# Side-chain replacements in a minibinder against a DUF4279 protein

The surface covered by the binder was a stretch of β-strands and neighboring loops on a DUF4279 domain-containing protein from Burkholderiales. It mixed aromatic and aliphatic side chains with polar and charged ones. The binder was a helical miniprotein of 71 residues.

Target sequence: MESNNPPNFITLDVEIVSDEDLTLLANYFEKSAFVLGNQQVGDLYYLSLEPGWSDEEKTPESCARFFVEAIATLPRELKELWDRAKSRTFDFGFESGNVQPYYRGEISQQTLVKVVAVGASVTITIYQLSSPEEGSA

Starting binder sequence: NEEQLREALERQKKKLGYEAKFMPPEEIDIQIELLRQQYEQIKADPNISPELKAELLAIIEEMIEELERHR

Structure prediction before any mutation:
């Protein structure tokens, strides 16, 4: 039996890589977001965040808005820690679909300006659905 | 809040299911280490109910197993 799976937005992952411990930043974000990882591997520290609960539907726009506001309002010492990171990435994740020709989502100009203002890059990751028939080699 | 944590881990697992077969071995090792640290953090967290904790740890174990199949 084949399921219909339209193309869809999965979530926004905000990823930070630094040569400094990110625990203070993680502790701040635990109040309003999900901290999926706060770890050290070798000399680098990795922090992974997803948006917290909201009444608003999760879209690329609403997720990006949540984080640019949260980052813009960081206390000064935490904003400095964010700014010193080696990378700061907004990674928007999508599934391709099997029943619709495209996904369309919009991030407003106003929100994009704020993503740039907090010093983050944007990554778009699109996962191709595997058909059971095509999954066998 | 607890339901949102489960949902976040399920999204992480979904993304990992797409990515694992394309990861180079060095990245797989990094991801496994990150997941083991996450496992221990959840296991030690007294604010997570025992029932939810068991579910979350099982999800993380499944992610680690997926990565190990591609190592």
């Amino acid at each position: 039996m084949e399921s219909n799976n339209p193309p869809n937005f999965i979530t926004l992952d905000v990823e930070i890589v630094s040569d400094e411990d990110l625990t203070l930043l993680a502790n701040y974000f635990e109040k309003s977001a999900f901290v999926l990882g706060n770890q050290q591997v070798g000399d680098l520290y990795y922090l992974s965040l997803e948006p917290g609960w909201s009444d608003e539907e999760k879209t690329p726009e609403s997720c990006a808005r949540f984080f640019v506001e949260a980052i813009a309002t960081l206390p000064r010492e935490l904003k400095e820690l964010w700014d010193r990171a080696k990378s700061r990435t907004f990674d928007f994740g999508f599934e391709s679909g099997n029943v619709q020709p495209y996904y369309r989502g919009e991030i407003s100009q106003q929100t994009l300006v704020k993503v740039v203002a907090v010093g983050a890059s944007v990554t778009i990751t699109i996962y191709q659905l595997s058909s059971p028939e095509e999954g066998s080699a | 809040n607890e339901e949102q944590l489960r949902e976040a881990l399920e999204r992480q697992k979904k993304k990992l299911g797409y990515e694992a077969k394309f990861m180079p071995p060095e990245e797989i090792d990094i991801q496994i280490e990150l997941l083991r640290q996450q496992y221990e953090q959840i296991k030690a967290d007294p604010n997570i109910s025992p029932e939810l904790k068991a579910e979350l740890l099982a999800i993380i174990e499944e992610m680690i197993e997926e990565l190990e199949r591609h190592r």

Every structure and effect on binding described here was a computational prediction, not an experimental measurement. Each mutant was made from the best design so far, called the baseline, and compared with it.

## A8N

Replacing A8 in the binder's first helix with asparagine was disfavored by the calculation. Neither the starting design nor the mutant could be placed reliably on the target, so no contacts explained the cost of the larger, polar side chain. The starting design remained the baseline.

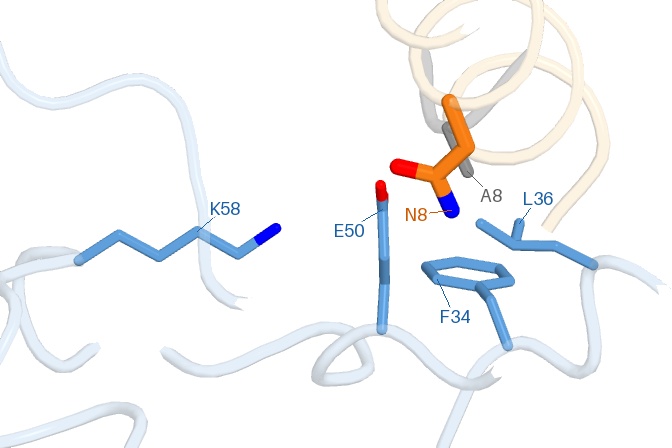
A8N near target F34, L36, E50 and K58, with the old side chain in gray, the new one in orange and target residues in blue. Dashes in these pictures mark polar contacts in a single prediction; the discussion ignores those that don't recur across predictions.

## R11K, K15D, L34I and Q38E

The calculation disfavored R11K and K15D in helix 1 combined with L34I and Q38E in helix 2. The set made the binder more negative, but its position on the target was uncertain before and after, leaving the cause open. None was kept.

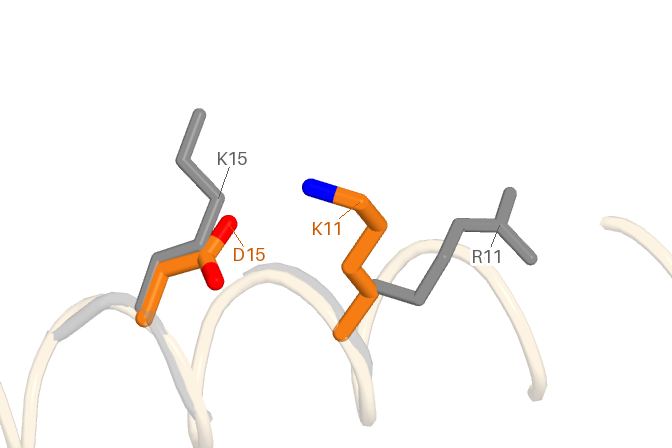
R11K and K15D, with the old binder laid onto the new pose and no target residue near enough to draw.

## Q4L and E19K

Q4L with E19K, both in helix 1, was neutral in the calculation. Adding a hydrophobic side chain and reversing a charge still gave no dependable model of the complex, and the baseline stayed as it was.

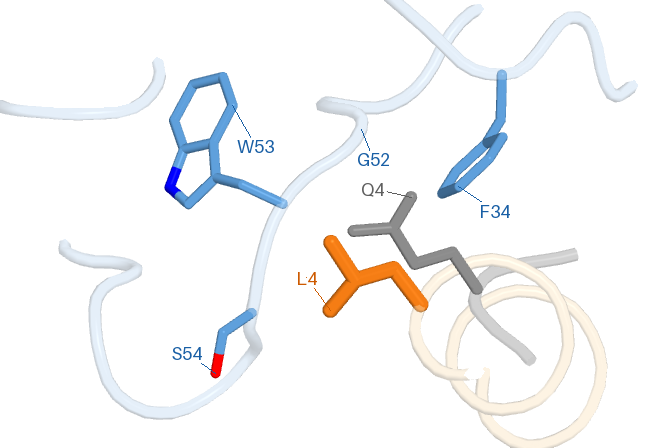
Q4L beside target F34, G52, W53 and S54.

## Q4L and Y18K

Pairing Q4L with Y18K, which exchanged a helix 1 aromatic ring for a flexible, positive side chain, was disfavored. The binder again had no well-defined placement, so neither replacement could be blamed on structural grounds. Both were dropped.

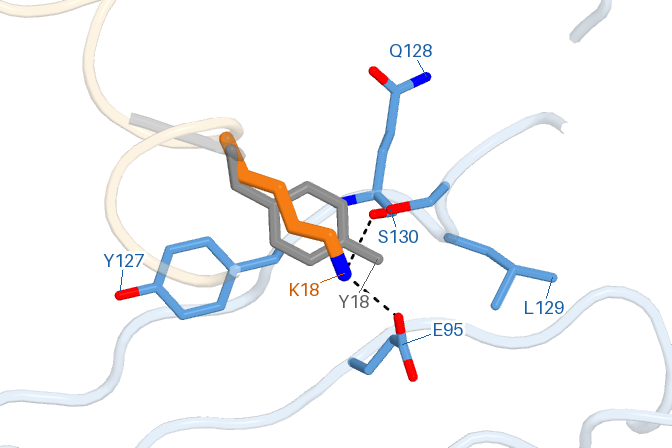
Y18K near target E95, Y127, Q128, L129 and S130.

## L5Y and Q41R

L5Y in helix 1 and Q41R in helix 2 left the calculated result about the same. Unlike the baseline, this mutant had contacts that could be read: binder Y5 lay against target F34 and W53, and binder R41 hydrogen-bonded to the backbone of target V35. These brought no clear advantage, and the starting design was retained.

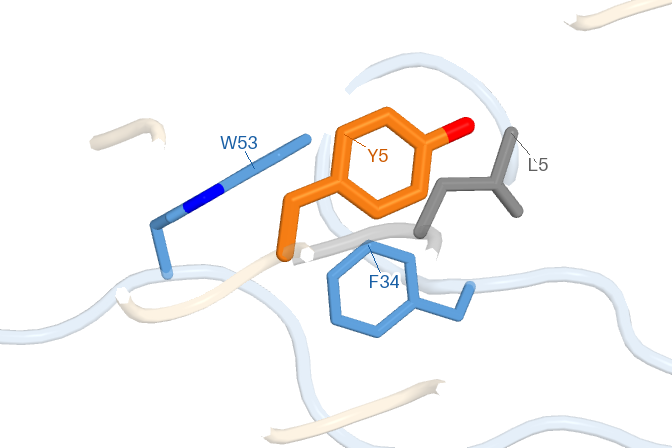
L5Y beside target F34 and W53.

## K14Y, Y18K, I30L and L34M

The combination of K14Y, Y18K, I30L and L34M was strongly favored by the calculation and became the baseline. Where the starting design had no settled position, both helices now engaged the target.

On helix 1, Y14 rested against target E95 and Y127 and hydrogen-bonded to E95, a role suited to a ring with a hydroxyl at its tip. Binder K18 lay along target Y127 and hydrogen-bonded to S130 and the Q128 backbone. Lysine can do both jobs because its amino group ends a long hydrocarbon stem.

On helix 2, L30 met the nonpolar surfaces of target V41 and Y46. Binder M34 fitted against target Q39 and Y46, with a hydrogen bond from its own backbone to Q39. The gain belonged to the four replacements together. Y18K had also been part of a disfavored pair, which suggested that its value depended on its companions or that the others drove the gain.

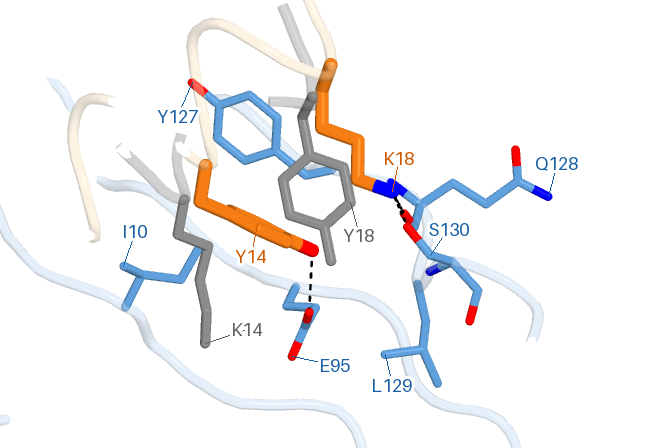
Y18K and K14Y with target I10, E95 and Y127 through S130.

## Q4L and Q38R

The calculation was indifferent to Q4L with Q38R, and neither was carried forward. Binder L4 touched target F34 and W53 just as glutamine had. In helix 2, R38 hydrogen-bonded to the backbone of target V35, whereas Q38 had used that of L36. Elsewhere, binder A8 gained contact with target L36 and binder Y14 lost contact with target Y127. These exchanges may have roughly cancelled.

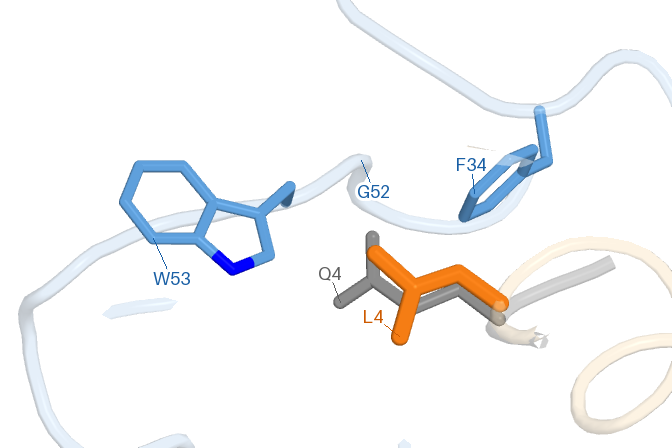
Q4L next to target F34, G52 and W53.

## N1T, Q4M, R11I and Q38F

The mutant carrying N1T, Q4M, R11I and Q38F was disfavored and set aside. Binder R11 had lain against target I10 and T11 and formed a salt bridge with E50, though close to the like charge of K58. Isoleucine kept only the I10 contact. Binder F38 leaned on target L36 but could not supply glutamine's hydrogen bond to its backbone.

Binder M4 still met target F34 and W53, while the terminal T1 grazed only F34 where N1 had grazed both. Binder A8 and Q12 gained contacts with target L36, and Q12 a hydrogen bond to target D13. The lost polar interactions plausibly outweighed these additions.

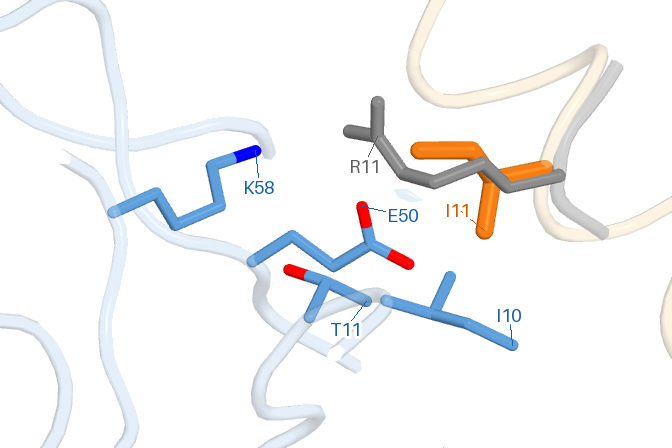
R11I among target I10, T11, E50 and K58.

## L9Y and E19K

L9Y and E19K, both in helix 1, were favored together and entered the baseline. Binder L9 had hardly reached target L36, whereas the larger Y9 packed against it, as did the neighboring A8. Binder K19 stayed against target Y127 but lost the hydrogen bond that E19 had made to it. Better coverage of target L36 was a possible reason, as was added positive charge facing a surface with several acidic residues. The two effects were not separated.

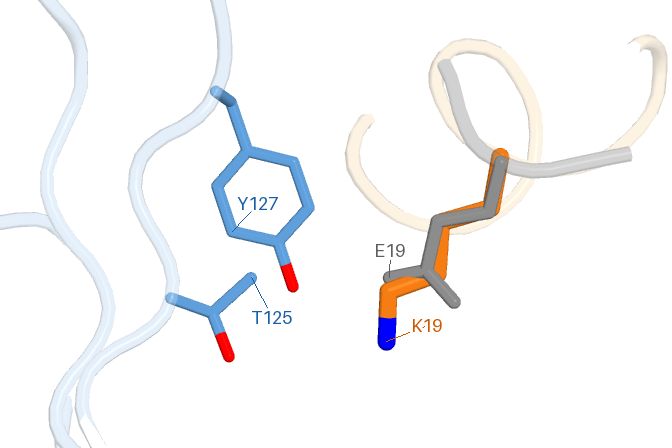
E19K near target T125 and Y127.

## Q4Y, K19R, E33Y and M34E

The calculation strongly disfavored Q4Y, K19R, E33Y and M34E as a set, and the baseline stood. The mutant could no longer be positioned with confidence. In the baseline, binder Q4 had contacted target F34 and W53, K19 target Y127, E33 target V41, and M34 target Q39 and Y46. Putting a carboxylate where methionine lay against an aromatic ring may have been costly, although the three bulkier side chains could also have contributed.

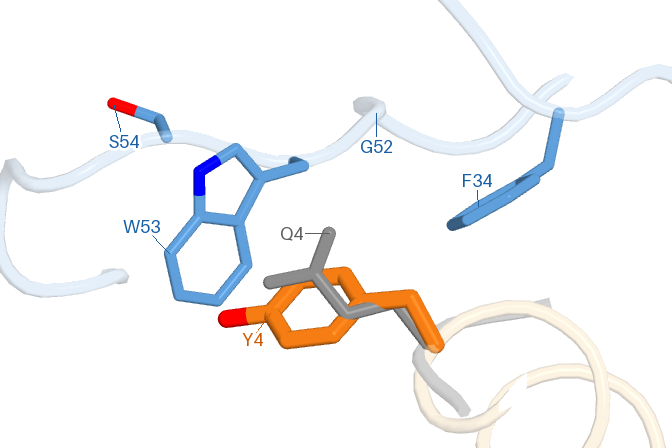
Q4Y with target F34, G52, W53 and S54.

## Q4T, Q12W, K15H and M34S

Q4T, Q12W, K15H and M34S were strongly disfavored together and discarded. No reliable complex remained. Binder K15 had formed salt bridges with target D13 and E50 while resting on Y127, a job for which the shorter, mostly uncharged histidine seemed poorly suited. Serine at binder position 34 offered little surface for target Q39 and Y46. Tryptophan added bulk where binder Q12 had only brushed target L36, and T4 put a β-branched residue in the helix. Any of these might have mattered.

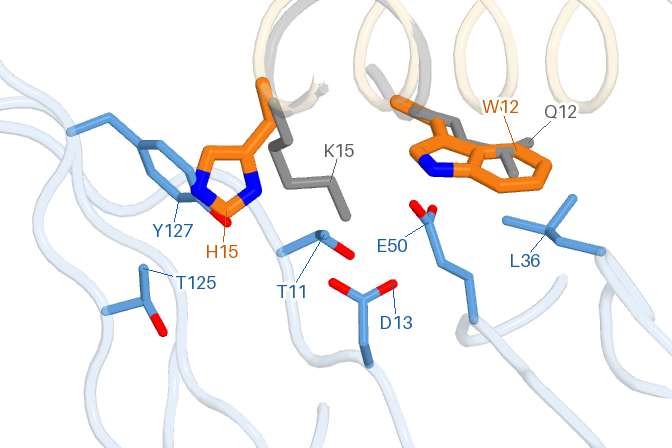
K15H and Q12W, with the mutant laid onto the earlier design's pose, near target D13, L36, E50 and Y127.

## N1I, R11N, K15D and Q37N

Combining N1I, R11N, K15D and Q37N was strongly disfavored, and the baseline was unchanged. The binder's placement became uncertain. Both residues that had formed salt bridges to target D13 or E50 were gone, and binder D15 would be expected to repel that acidic pair. This was a likely cause, though not an isolated one. Binder Q37, now shortened, had also touched target Q39 and hydrogen-bonded to the Q40 backbone. Binder N1 had made only glancing contacts.

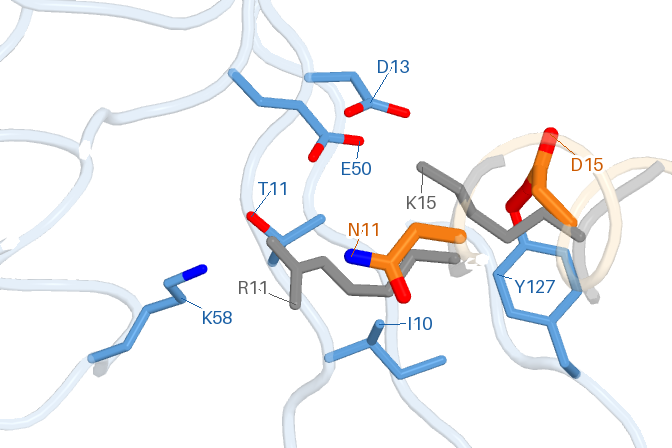
K15D and R11N with target I10, T11, D13, E50, K58 and Y127.

## M34I

On its own, M34I in helix 2 was disfavored by the calculation. Isoleucine still contacted target Q39 and Y46, but the hydrogen bond from the binder backbone to Q39 disappeared. Branching close to the backbone may have prevented the fit that flexible methionine allowed. M34 was kept.

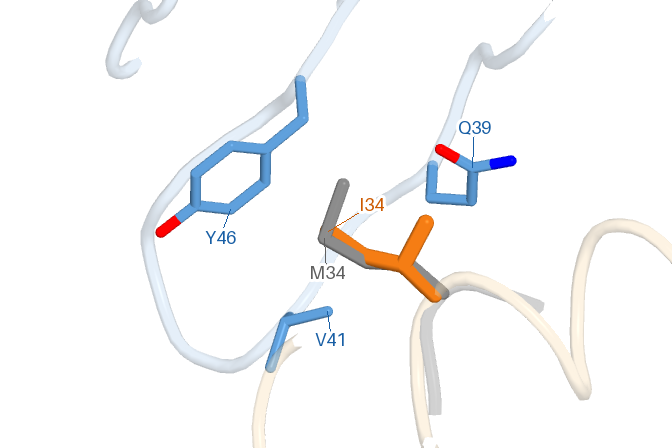
M34I beside target Q39, V41 and Y46.

## R11A and K21R

The helix 1 pair R11A and K21R was disfavored and not adopted. Binder A11 only skimmed target I10, giving up arginine's packing on I10 and T11 and its salt bridge to E50. Binder position 21 had no lasting target contact with either side chain, so R11A was the more probable cause. Arginine's interactions seemed worth its proximity to target K58.

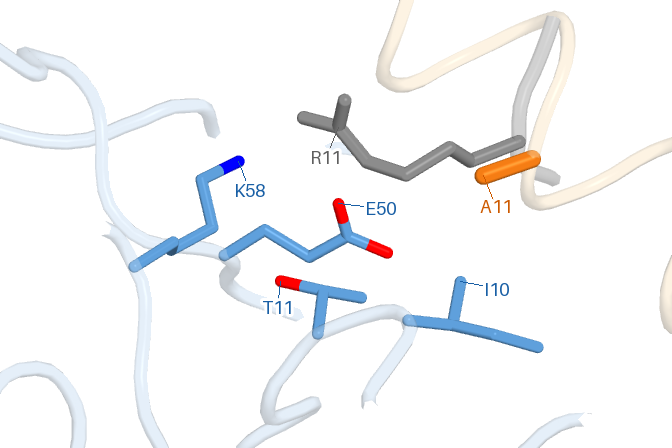
R11A near target I10, T11, E50 and K58.

## Q4A

The calculation favored the single replacement Q4A, which joined the baseline. Alanine packed against target F34 and W53, as glutamine had, so the contacts did not explain the gain. A methyl group may have sat more easily against the two rings, or alanine's preference for helices may have steadied the start of helix 1.

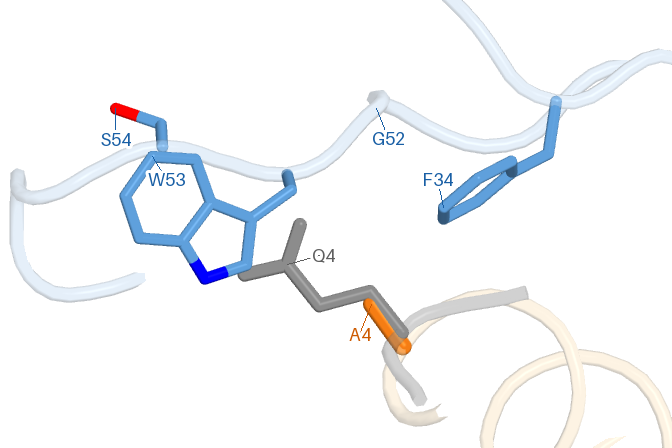
Q4A next to target F34, G52, W53 and S54.

## A8H

A8H in helix 1 was strongly disfavored, and alanine was retained. Histidine preserved the contacts with target F34 and L36 and added both packing and a hydrogen bond with E50. However, binder Y9 lost its packing on target L36, and binder Y14 its packing on target E95. The larger side chain probably shifted the helix, gaining local contacts at the expense of others.

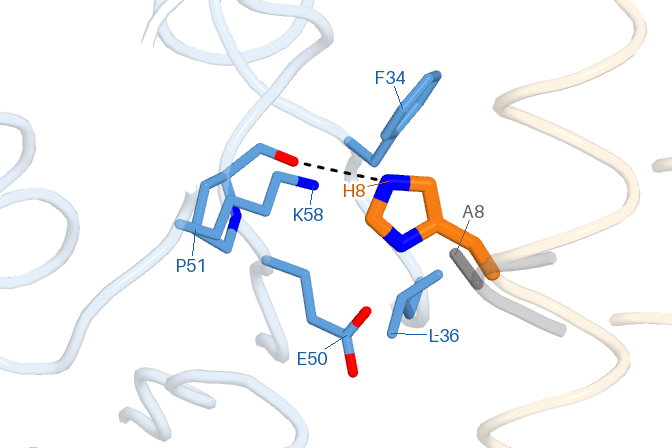
A8H among target F34, L36, E50, P51 and K58.

## The resulting design

The best design was the Q4A mutant, which carried Q4A, L9Y, K14Y, Y18K, E19K, I30L and L34M. The calculation strongly favored it over the starting design, and its interface was predicted with confidence.

Final binder sequence: NEEALREAYERQKYKLGKKAKFMPPEEIDLQIEMLRQQYEQIKADPNISPELKAELLAIIEEMIEELERHR

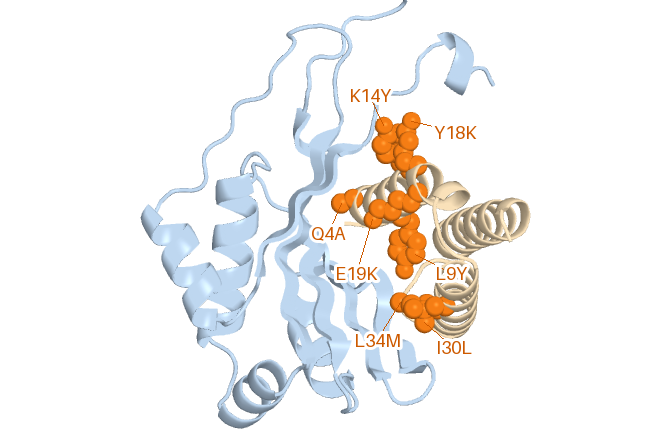
The whole final complex, with the target in pale blue, the binder in pale orange and the side chains that differ from the start as orange spheres.

## What the predictions favored on this target

At the start of helix 1, the predictions favored small side chains against the hydrophobic patch of target F34, L36 and W53. Alanine was preferred to glutamine at binder position 4, and to asparagine or histidine at position 8, with binder L5 and Y9 packing alongside.

Farther along, they favored long, positive side chains at binder positions 11 and 15, both reaching target E50 and the latter also D13. Binder Y14 offered a ring and a hydroxyl to target E95. Binder K18 and K19 lay against target Y127, and K18 also hydrogen-bonded to the loop beyond it.

On helix 2, the favored design set nonpolar L30 and unbranched M34 against target Y46 and its neighbors, while binder Q37, Q38 and Q41 hydrogen-bonded to the target backbone. Only binder positions 4, 8 and 34 were tested singly, so the other preferences rested on combined replacements and modelled contacts.

For predicted binding, the changes to avoid were bulk at binder position 8, loss or reversal of positive charge at 11 and 15, and a β-branched side chain at 34, where small or acidic ones were also suspect.